Side-chain recognition between a minibinder and a HAD family hydrolase

The surface covered by the binder is formed by helices from the two ends of the target's sequence, together with their adjoining loops. The target is a HAD family hydrolase from the Microgenomates group, and the chain shown may be one domain of it. The binder has 76 residues and meets it with two helices.

Target sequence: MTAENAHTFIETLSNKQIVLLRDLFEFRIRKITWDLDEILADTQTPVKQEFYKKTGFDFQDRRIDQWLALAHWAKAKGANFEEASKTEAEVWADVDVLMRAKPNLPIQTYSKLAFDHGVSQLVVTTRVPELADVTLKWLNSNYPWIDTKNIFIRSSTYMNGDVFKGHIACQHCSMIHFDDSISSATEVLKQSDANLMIFPRALEMGKFKGNDRVIEFPDMDLWFKLFGLHQDYDIARSDLAI

Starting binder sequence: DDDDDDDDDEIRREIRELFREILRARGSQASSDDDKAALLRFLYIFYFRAIFASNPAEGRAIVAELREYLAEIRRQ

The two are predicted to dock like this:
């Protein structure tokens, strides 16, 4: 992150998007829906470790930049894409791998403070029902202030996971939804009135250019530094915060 | 060396105080969402400039620009 990149990002935001950021960081947004993987949890880190263990392809110094990135990178190094894709899918669904994930500290920090300010927080995930136990255990350990009744995992795979997220966001009147997935974001936009704050994978950036319901952040550190401004400079007590 | 550290701390404190004064002064004048968004955008840009300032001269330039902006607000 550079000063020029941050400046360019801020200048691309509409006035509505700037006000939305203020509203979020000053806890005026009263209902938030969170995606789990890559939002609440740094899941890719243990996923890359296990992929390396299973295949010998070490991508731990790279940030996942597209769907099936590990398989694409392995193919570029001579692997069979179908086999690498199957392995990647298996690793993303591995209970022990998922339990090793660390929370994303910026999101965890904001979420705790949001809870202290009475913000309602729901978790909605595309994880398959077989992963419910590990998901609940992980969330209870890392986000204990989020009530189990507010954690939404499909009871079957009959409903598509992205469609499920849109349904939950609509049914619970989410005001802002956080995700890294453009397919999930598309369904939430289609089915609900929620605004979105997303951290898209790098090769998938720009999908929602011009849609002022969606803020596409280049990284989570930028988002967290803006939150820090609101905390450090007591903006909530200014006339702007009223 | 140590002088640079003292200058940086003083510059950072002054920037923080100028942000507070600008918020106090402009908040009383801002009536529309567009006015509030413009102020926030300005503060976001200057905040990142302050974070990425690499020497005291850049910090002092930021201070001078903030003082000019505050003076403009108070003239209104």

All structures and outcomes here are computed, so every statement about binding is a prediction and none is a measurement. Each variant carries one binder substitution and is compared with the working design, the best one up to that point.

1. The p.Leu43Lys substitution alters a leucine in the binder's second helix that only grazes target Leu229. It would seem that the change leaves predicted affinity much lower, and the starting design stays. The variant has no reliably modelled placement on the target. So slight an original contact does not explain the loss, though a charge may be poorly tolerated beside this nonpolar patch.

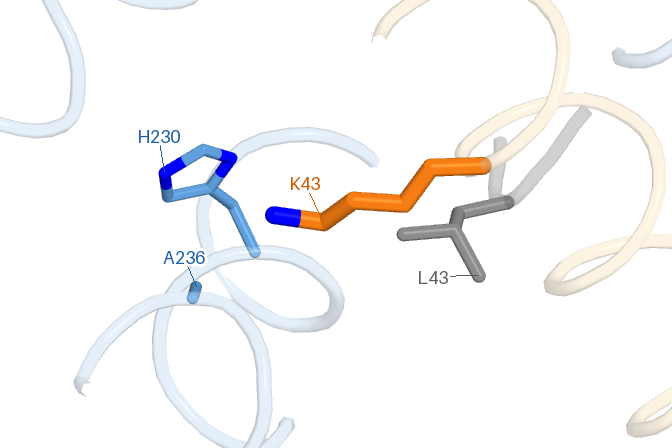
The p.Leu43Lys site with target His230 and Ala236, showing the old side chain in gray, the new one in orange and target residues in blue. In every panel, a dashed line is a polar contact in that particular model; the text follows the consensus of the predictions, so the two can differ.

2. Binder Leu40, also in the second helix, rests against target Ile18, Arg22 and Leu240; p.Leu40Ser replaces it with a small polar residue. With this substitution applied, predicted binding is greatly reduced, and leucine is retained. No dependable complex emerges. Serine is probably too short to cover the nonpolar surface that leucine reaches.

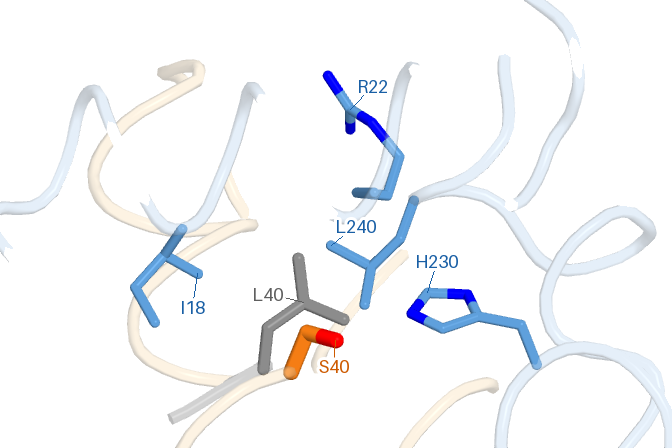
The p.Leu40Ser variant overlaid on the earlier design's pose, with target Ile18, Arg22, His230 and Leu240.

3. In the binder's first helix, p.Phe19Trp enlarges a ring that lies against target Leu229 and Tyr233. In terms of predicted binding, the variant is inferior to the working design and is set aside. Tryptophan touches the same residues, while binder Arg16 and Tyr47 gain hydrogen bonds to the backbone of target Asp232 and Lys225, respectively. These contacts do not account for the decline; the larger ring may simply fit less comfortably.

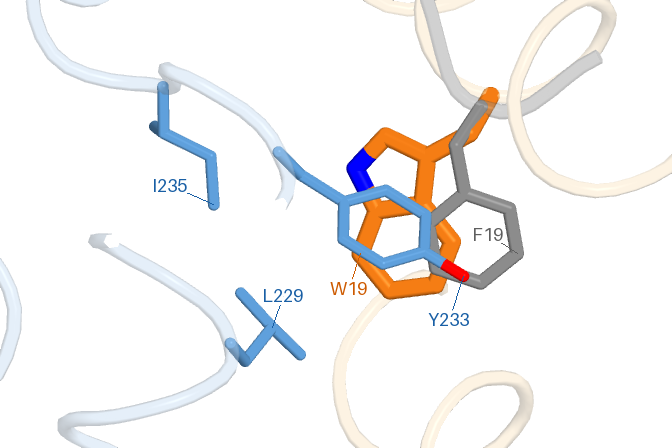
The p.Phe19Trp site with target Leu229, Tyr233 and Ile235.

4. Binder Tyr44, in the second helix, contacts target Ile10, Ile18, Leu226, Leu229 and His230, and hydrogen-bonds to that histidine. The p.Tyr44Leu substitution makes it aliphatic. Computed binding strength seems far lower than for the working design, so tyrosine stays. The variant cannot be positioned with confidence. Leucine is hydrophobic but lacks both the reach of the ring and its hydroxyl, either of which may be needed to span the two target segments.

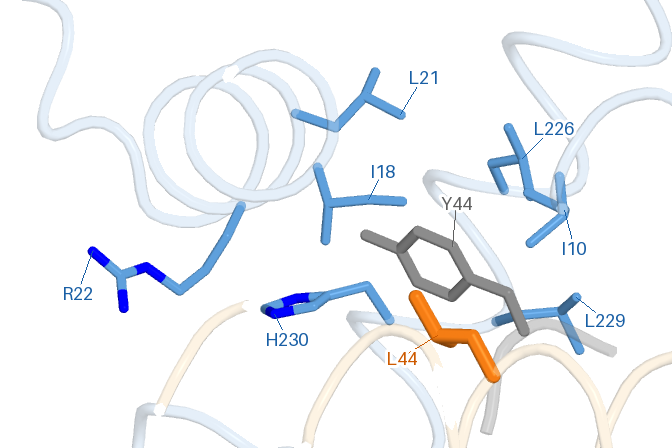
The p.Tyr44Leu site with target Ile10, Ile18, Leu21, Arg22, Leu226, Leu229 and His230.

5. Farther along the second helix, p.Phe52Ser removes a ring that covers target Met1, Thr2 and Ala3. It would seem that this leaves predicted affinity lower, and the substitution is not kept. Serine touches only Ala3. The likely cost is lost coverage of the target's amino terminus, which suggests that even the edge of the interface contributes.

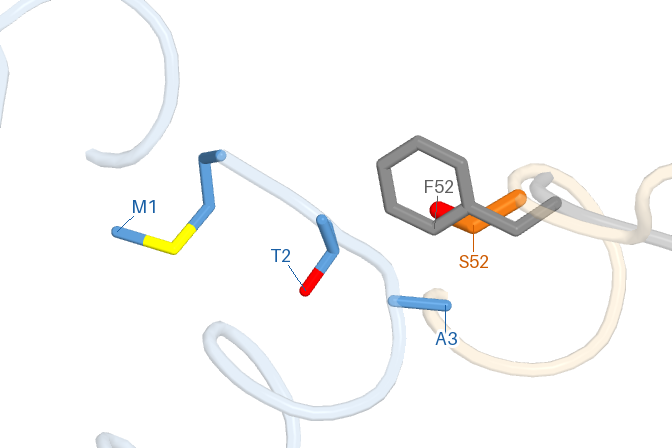
The p.Phe52Ser site with target Met1, Thr2 and Ala3.

6. The p.Phe19Pro substitution puts proline in place of the binder ring that meets target Leu229 and Tyr233. With it applied, binding is predicted to be reduced, and phenylalanine remains. Proline keeps Tyr233 but loses Leu229. Binder Ile15 gains a backbone hydrogen bond to Tyr233, while binder Arg16 loses contact with that tyrosine and binder Ala37 with target Ile18. Proline offers less surface and may distort the helix; taken with tryptophan, it suggests that phenylalanine is about the size this site accepts.

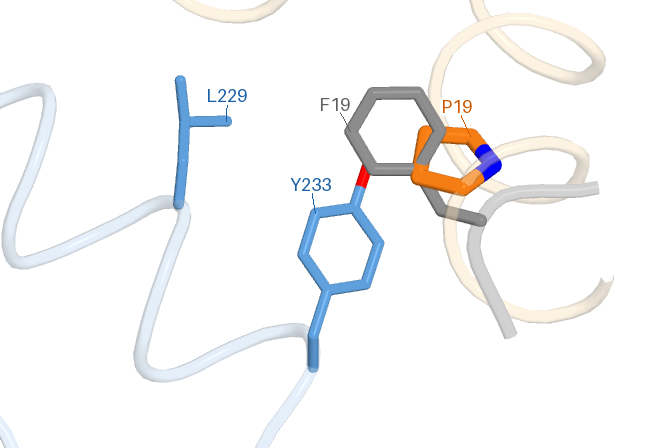
The p.Phe19Pro site with target Leu229 and Tyr233.

7. Binder Ala37, early in the second helix, sits against target Asn15 and Ile18, and p.Ala37Asn exchanges its methyl group for a longer amide side chain. In terms of predicted binding, the variant is far inferior to the working design and is dropped. The modelling finds no trustworthy arrangement of the two chains. A plausible reason is that the helix passes too close to the target here to admit asparagine.

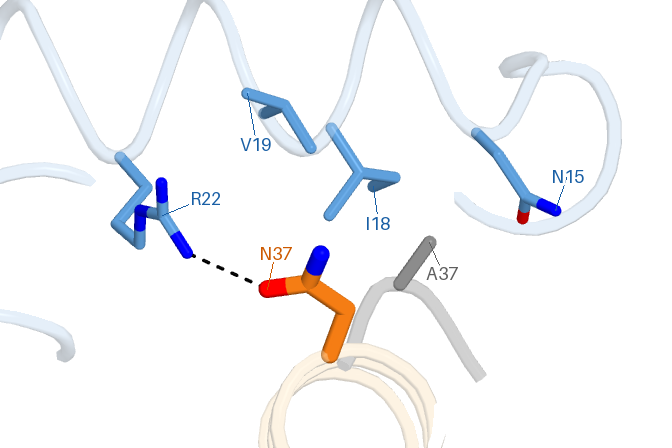
The p.Ala37Asn site with target Asn15, Ile18, Val19 and Arg22.

8. The p.Leu40Tyr substitution places an aromatic ring where the binder's leucine touches target Ile18, Arg22 and Leu240. Computed binding strength seems higher, and this variant becomes the working design. Tyrosine lies against target Arg22 and His230 and hydrogen-bonds to Glu26. Elsewhere, binder Arg16 bonds to the backbone of target Asp232, and binder Tyr47 meets target Gly228 and bonds to its backbone. Given the result with serine, the gain probably reflects a large side chain whose flat face and polar tip suit these partly polar neighbors.

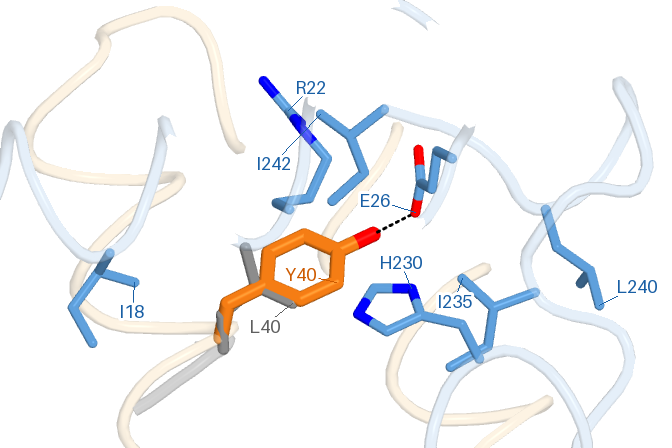
The p.Leu40Tyr site with target Ile18, Arg22, Glu26, His230, Ile235, Leu240 and Ile242.

9. The p.Tyr40Gly substitution removes the binder side chain that now engages target Arg22, His230 and Glu26. It would seem that this leaves predicted affinity far lower, so Tyr40 is carried forward. No bound geometry can be trusted for the variant. Glycine and serine together imply that the position needs bulk, although glycine may also loosen the helix.

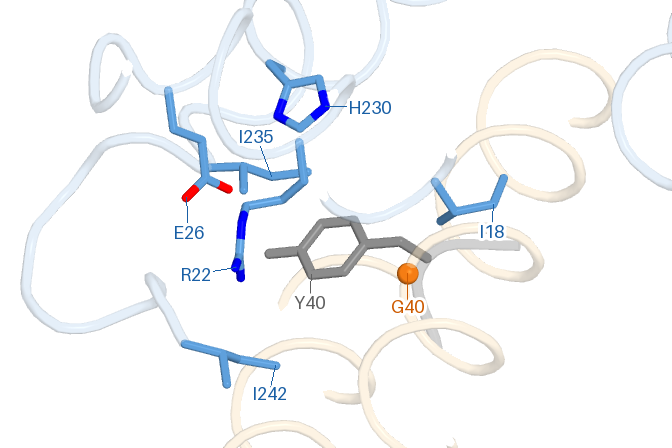
The p.Tyr40Gly variant overlaid on the earlier design's pose, with target Ile18, Arg22, Glu26, His230, Ile235 and Ile242.

10. The p.Ala37Ser substitution adds a hydroxyl to the binder alanine facing target Asn15 and Ile18. With it applied, modelled binding is reduced, and the working design is unchanged. Serine keeps both contacts and hydrogen-bonds to Asn15, and binder Lys36 is no longer close to the like charge of target Arg22. Both changes look favorable and leave the decline unexplained. As with asparagine, added volume may be the difficulty.

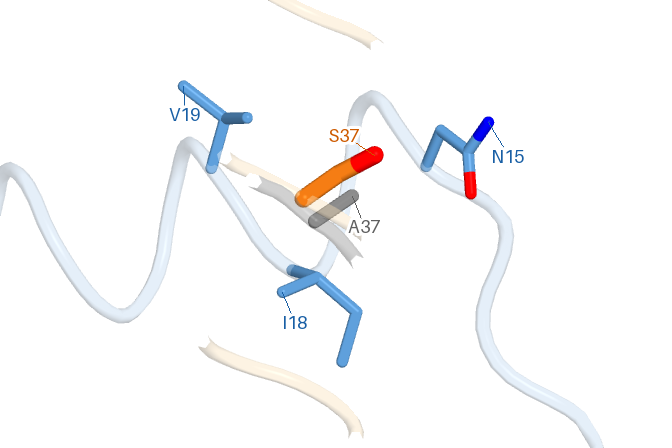
The p.Ala37Ser site with target Asn15, Ile18 and Val19.

11. Binder Tyr47, in the second helix, lies along target Gly228, Leu229, Asp232 and Tyr233, with hydrogen bonds to Asp232 and the Gly228 backbone. The p.Tyr47Leu substitution shortens it. In terms of predicted binding, the variant is inferior to the working design and is not adopted. Leucine contacts target Leu226, Leu229 and Tyr233 but makes no hydrogen bond. Nonpolar contact alone apparently cannot replace a ring that also reaches polar partners.

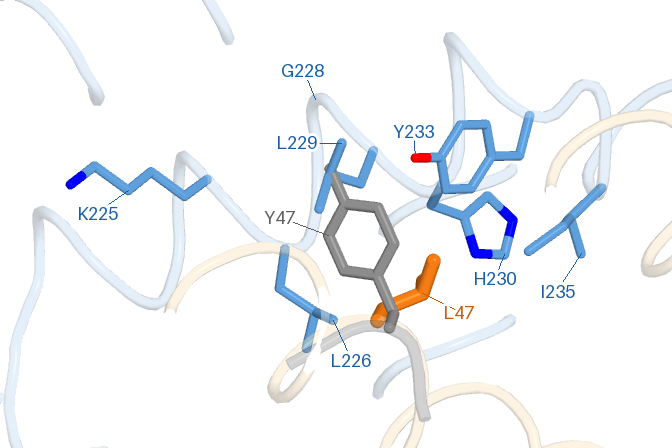
The p.Tyr47Leu site with target Lys225, Leu226, Gly228, Leu229, His230, Tyr233 and Ile235.

12. The p.Ala37Gly substitution deletes the binder methyl group that touches target Asn15 and Ile18. Computed binding strength seems higher, and the variant, with both Gly37 and Tyr40, becomes the working design. Glycine only brushes target Asn15, Ile18 and Val19. Predictions at this position worsen as the residue grows from glycine through alanine and serine to asparagine, though the last was tried alongside Leu40. Clearance for the helix therefore appears to matter more than direct contact.

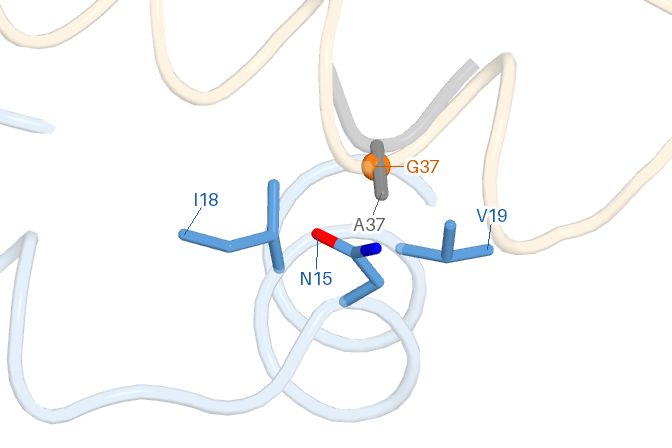
The p.Ala37Gly site with target Asn15, Ile18 and Val19.

13. Binder Tyr44 now touches target Leu21 as well as Ile10, Ile18, Leu226, Leu229 and its hydrogen-bond partner His230. The p.Tyr44Arg substitution introduces a long, positively charged side chain. It would seem that this leaves predicted affinity much lower, and tyrosine is kept. The complex is too uncertain to assign contacts. Burying charge among these residues is probably costly, and the leucine result indicates that hydrophobicity alone is also insufficient.

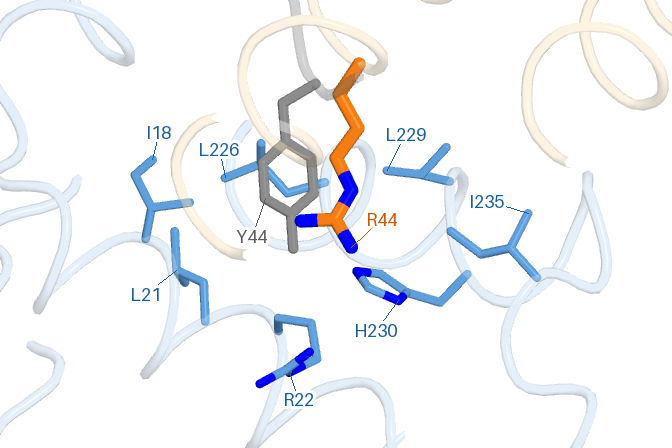
The p.Tyr44Arg variant overlaid on the earlier design's pose, with target Ile18, Leu21, Arg22, Leu226, Leu229, His230 and Ile235.

14. In the binder's first helix, p.Gly27Asn adds a side chain where glycine just skims target Ile242. With it applied, predicted binding is roughly maintained, and the working design keeps glycine. Asparagine makes only glancing contact with target Asp239, Leu240, Ala241 and Ile242. Binder Ala30 gains contact with Ile242 as binder Tyr40 loses it. This margin of the interface seems to have room for an amide but little to offer it.

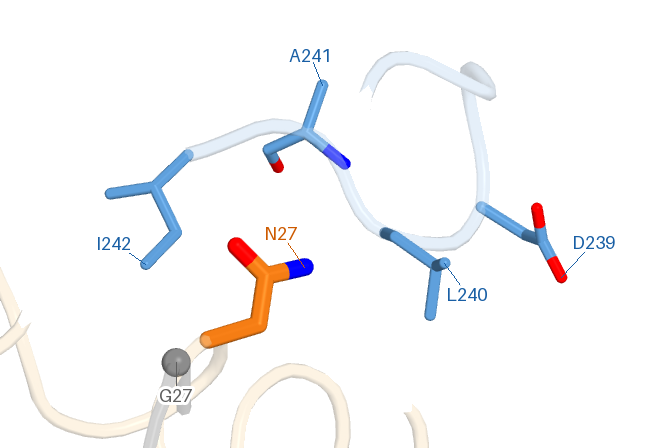
The p.Gly27Asn site with target Asp239, Leu240, Ala241 and Ile242.

15. Binder Lys36, in the second helix, touches target Ile242 and hydrogen-bonds to its backbone, while lying near the like charge of target Arg22. The p.Lys36Ile substitution makes it nonpolar. In terms of predicted binding, the variant is about on par with the working design, which retains lysine. Isoleucine contacts target Val19 and Ile242. Relief of repulsion and the new nonpolar contact may offset the lost hydrogen bond.

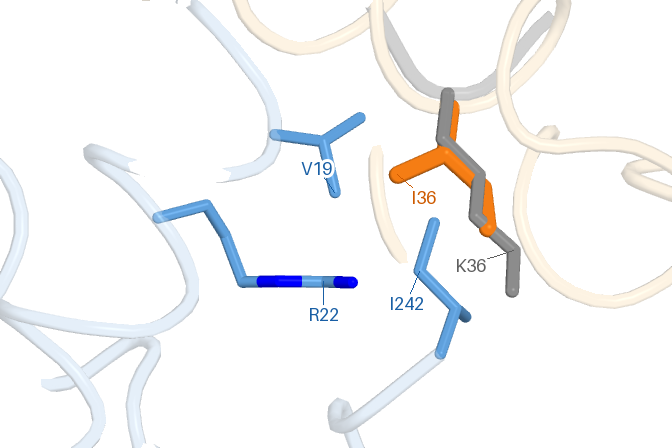
The p.Lys36Ile site with target Val19, Arg22 and Ile242.

16. The p.Ile51Glu substitution places an acid in the binder's second helix, where isoleucine rests on target Lys225. Computed binding strength seems lower than for the working design, and isoleucine stays. Glutamate forms a salt bridge with Lys225 and touches both it and target Leu229. Contacts also shift elsewhere: binder Ile15, Phe19 and Arg20 lose target Tyr233, Leu229 and Leu240, respectively, while binder Arg20, Leu23 and Tyr47 gain target Ile235, Asp234 and His230. The ion pair may not repay this rearrangement or the cost of stripping water from the acid.

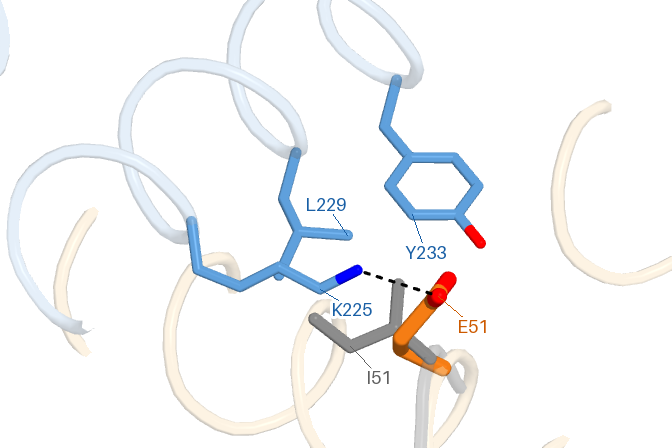
The p.Ile51Glu site with target Lys225, Leu229 and Tyr233.

17. Binder Arg41, in the second helix, hydrogen-bonds to target Asn15 and the backbone of Ile10 and Leu13, and lies against Ile10 and Ile18. The p.Arg41Lys substitution preserves its charge. It would seem that this leaves predicted affinity far lower, and arginine remains. Lysine keeps only the Leu13 bond and the Ile18 contact. Binder Asp34 and Tyr47 gain backbone-mediated bonds with target Asn15 and Lys225, respectively, but binder Ile15, Arg16 and Phe19 all lose target Tyr233. Arginine's branched guanidinium group probably anchors the helix in a way that a lone amino group cannot.

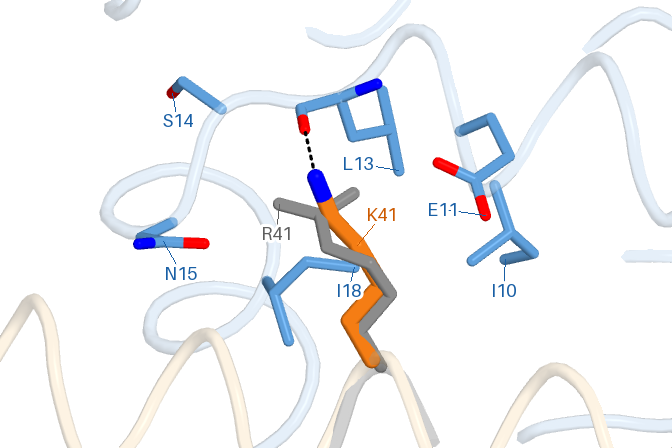
The p.Arg41Lys site with target Ile10, Glu11, Leu13, Ser14, Asn15 and Ile18.

The best design overall is variant 12, which combines p.Leu40Tyr with p.Ala37Gly. It is predicted to bind far better than the starting design, and its interface is modelled with confidence.

Final binder sequence: DDDDDDDDDEIRREIRELFREILRARGSQASSDDDKGALYRFLYIFYFRAIFASNPAEGRAIVAELREYLAEIRRQ

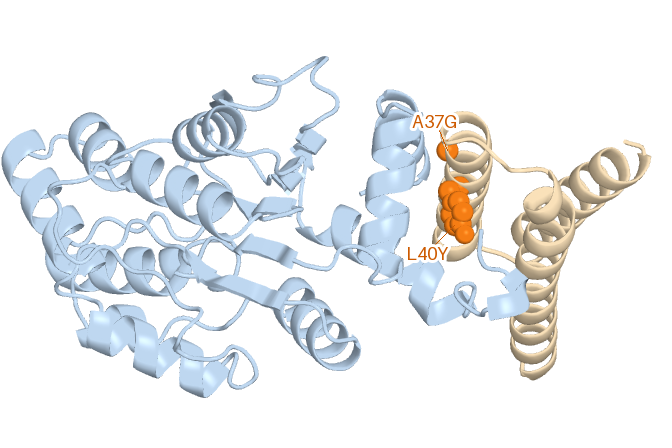
The whole final complex, with the target in pale blue, the binder in pale orange and the side chains that differ from the start as orange spheres.

The predictions favor an interface carried chiefly by the binder's second helix. They call for tyrosine at position 44, among the target's aliphatic residues and bonded to His230, and arginine at 41, bonded to the target's Ile10 to Asn15 stretch. Position 40 needs bulk, with tyrosine the best tried. Its bond to target Glu26 is absent from the final model, so the ring's contact with target Arg22 and His230 looks the more dependable feature. Position 37 does best as glycine.

Around this core, the predictions favor binder Tyr47 for its ring and hydrogen bonds, Phe19 against target Leu229 and Tyr233, Phe52 over the target's amino terminus, and nonpolar residues at 43 and 51. Binder Ile45 and Phe48 also cover nonpolar target surface but were not varied, while positions 27 and 36 tolerate the alternatives tried. The changes to avoid are small residues at 40 or 52, added volume at 37, tryptophan or proline at 19, leucine at 44 or 47, lysine at 41, and charge at 43, 44 or 51. A new hydrogen bond or salt bridge is not enough to improve predicted binding, and seems to help only where the side chain also fits.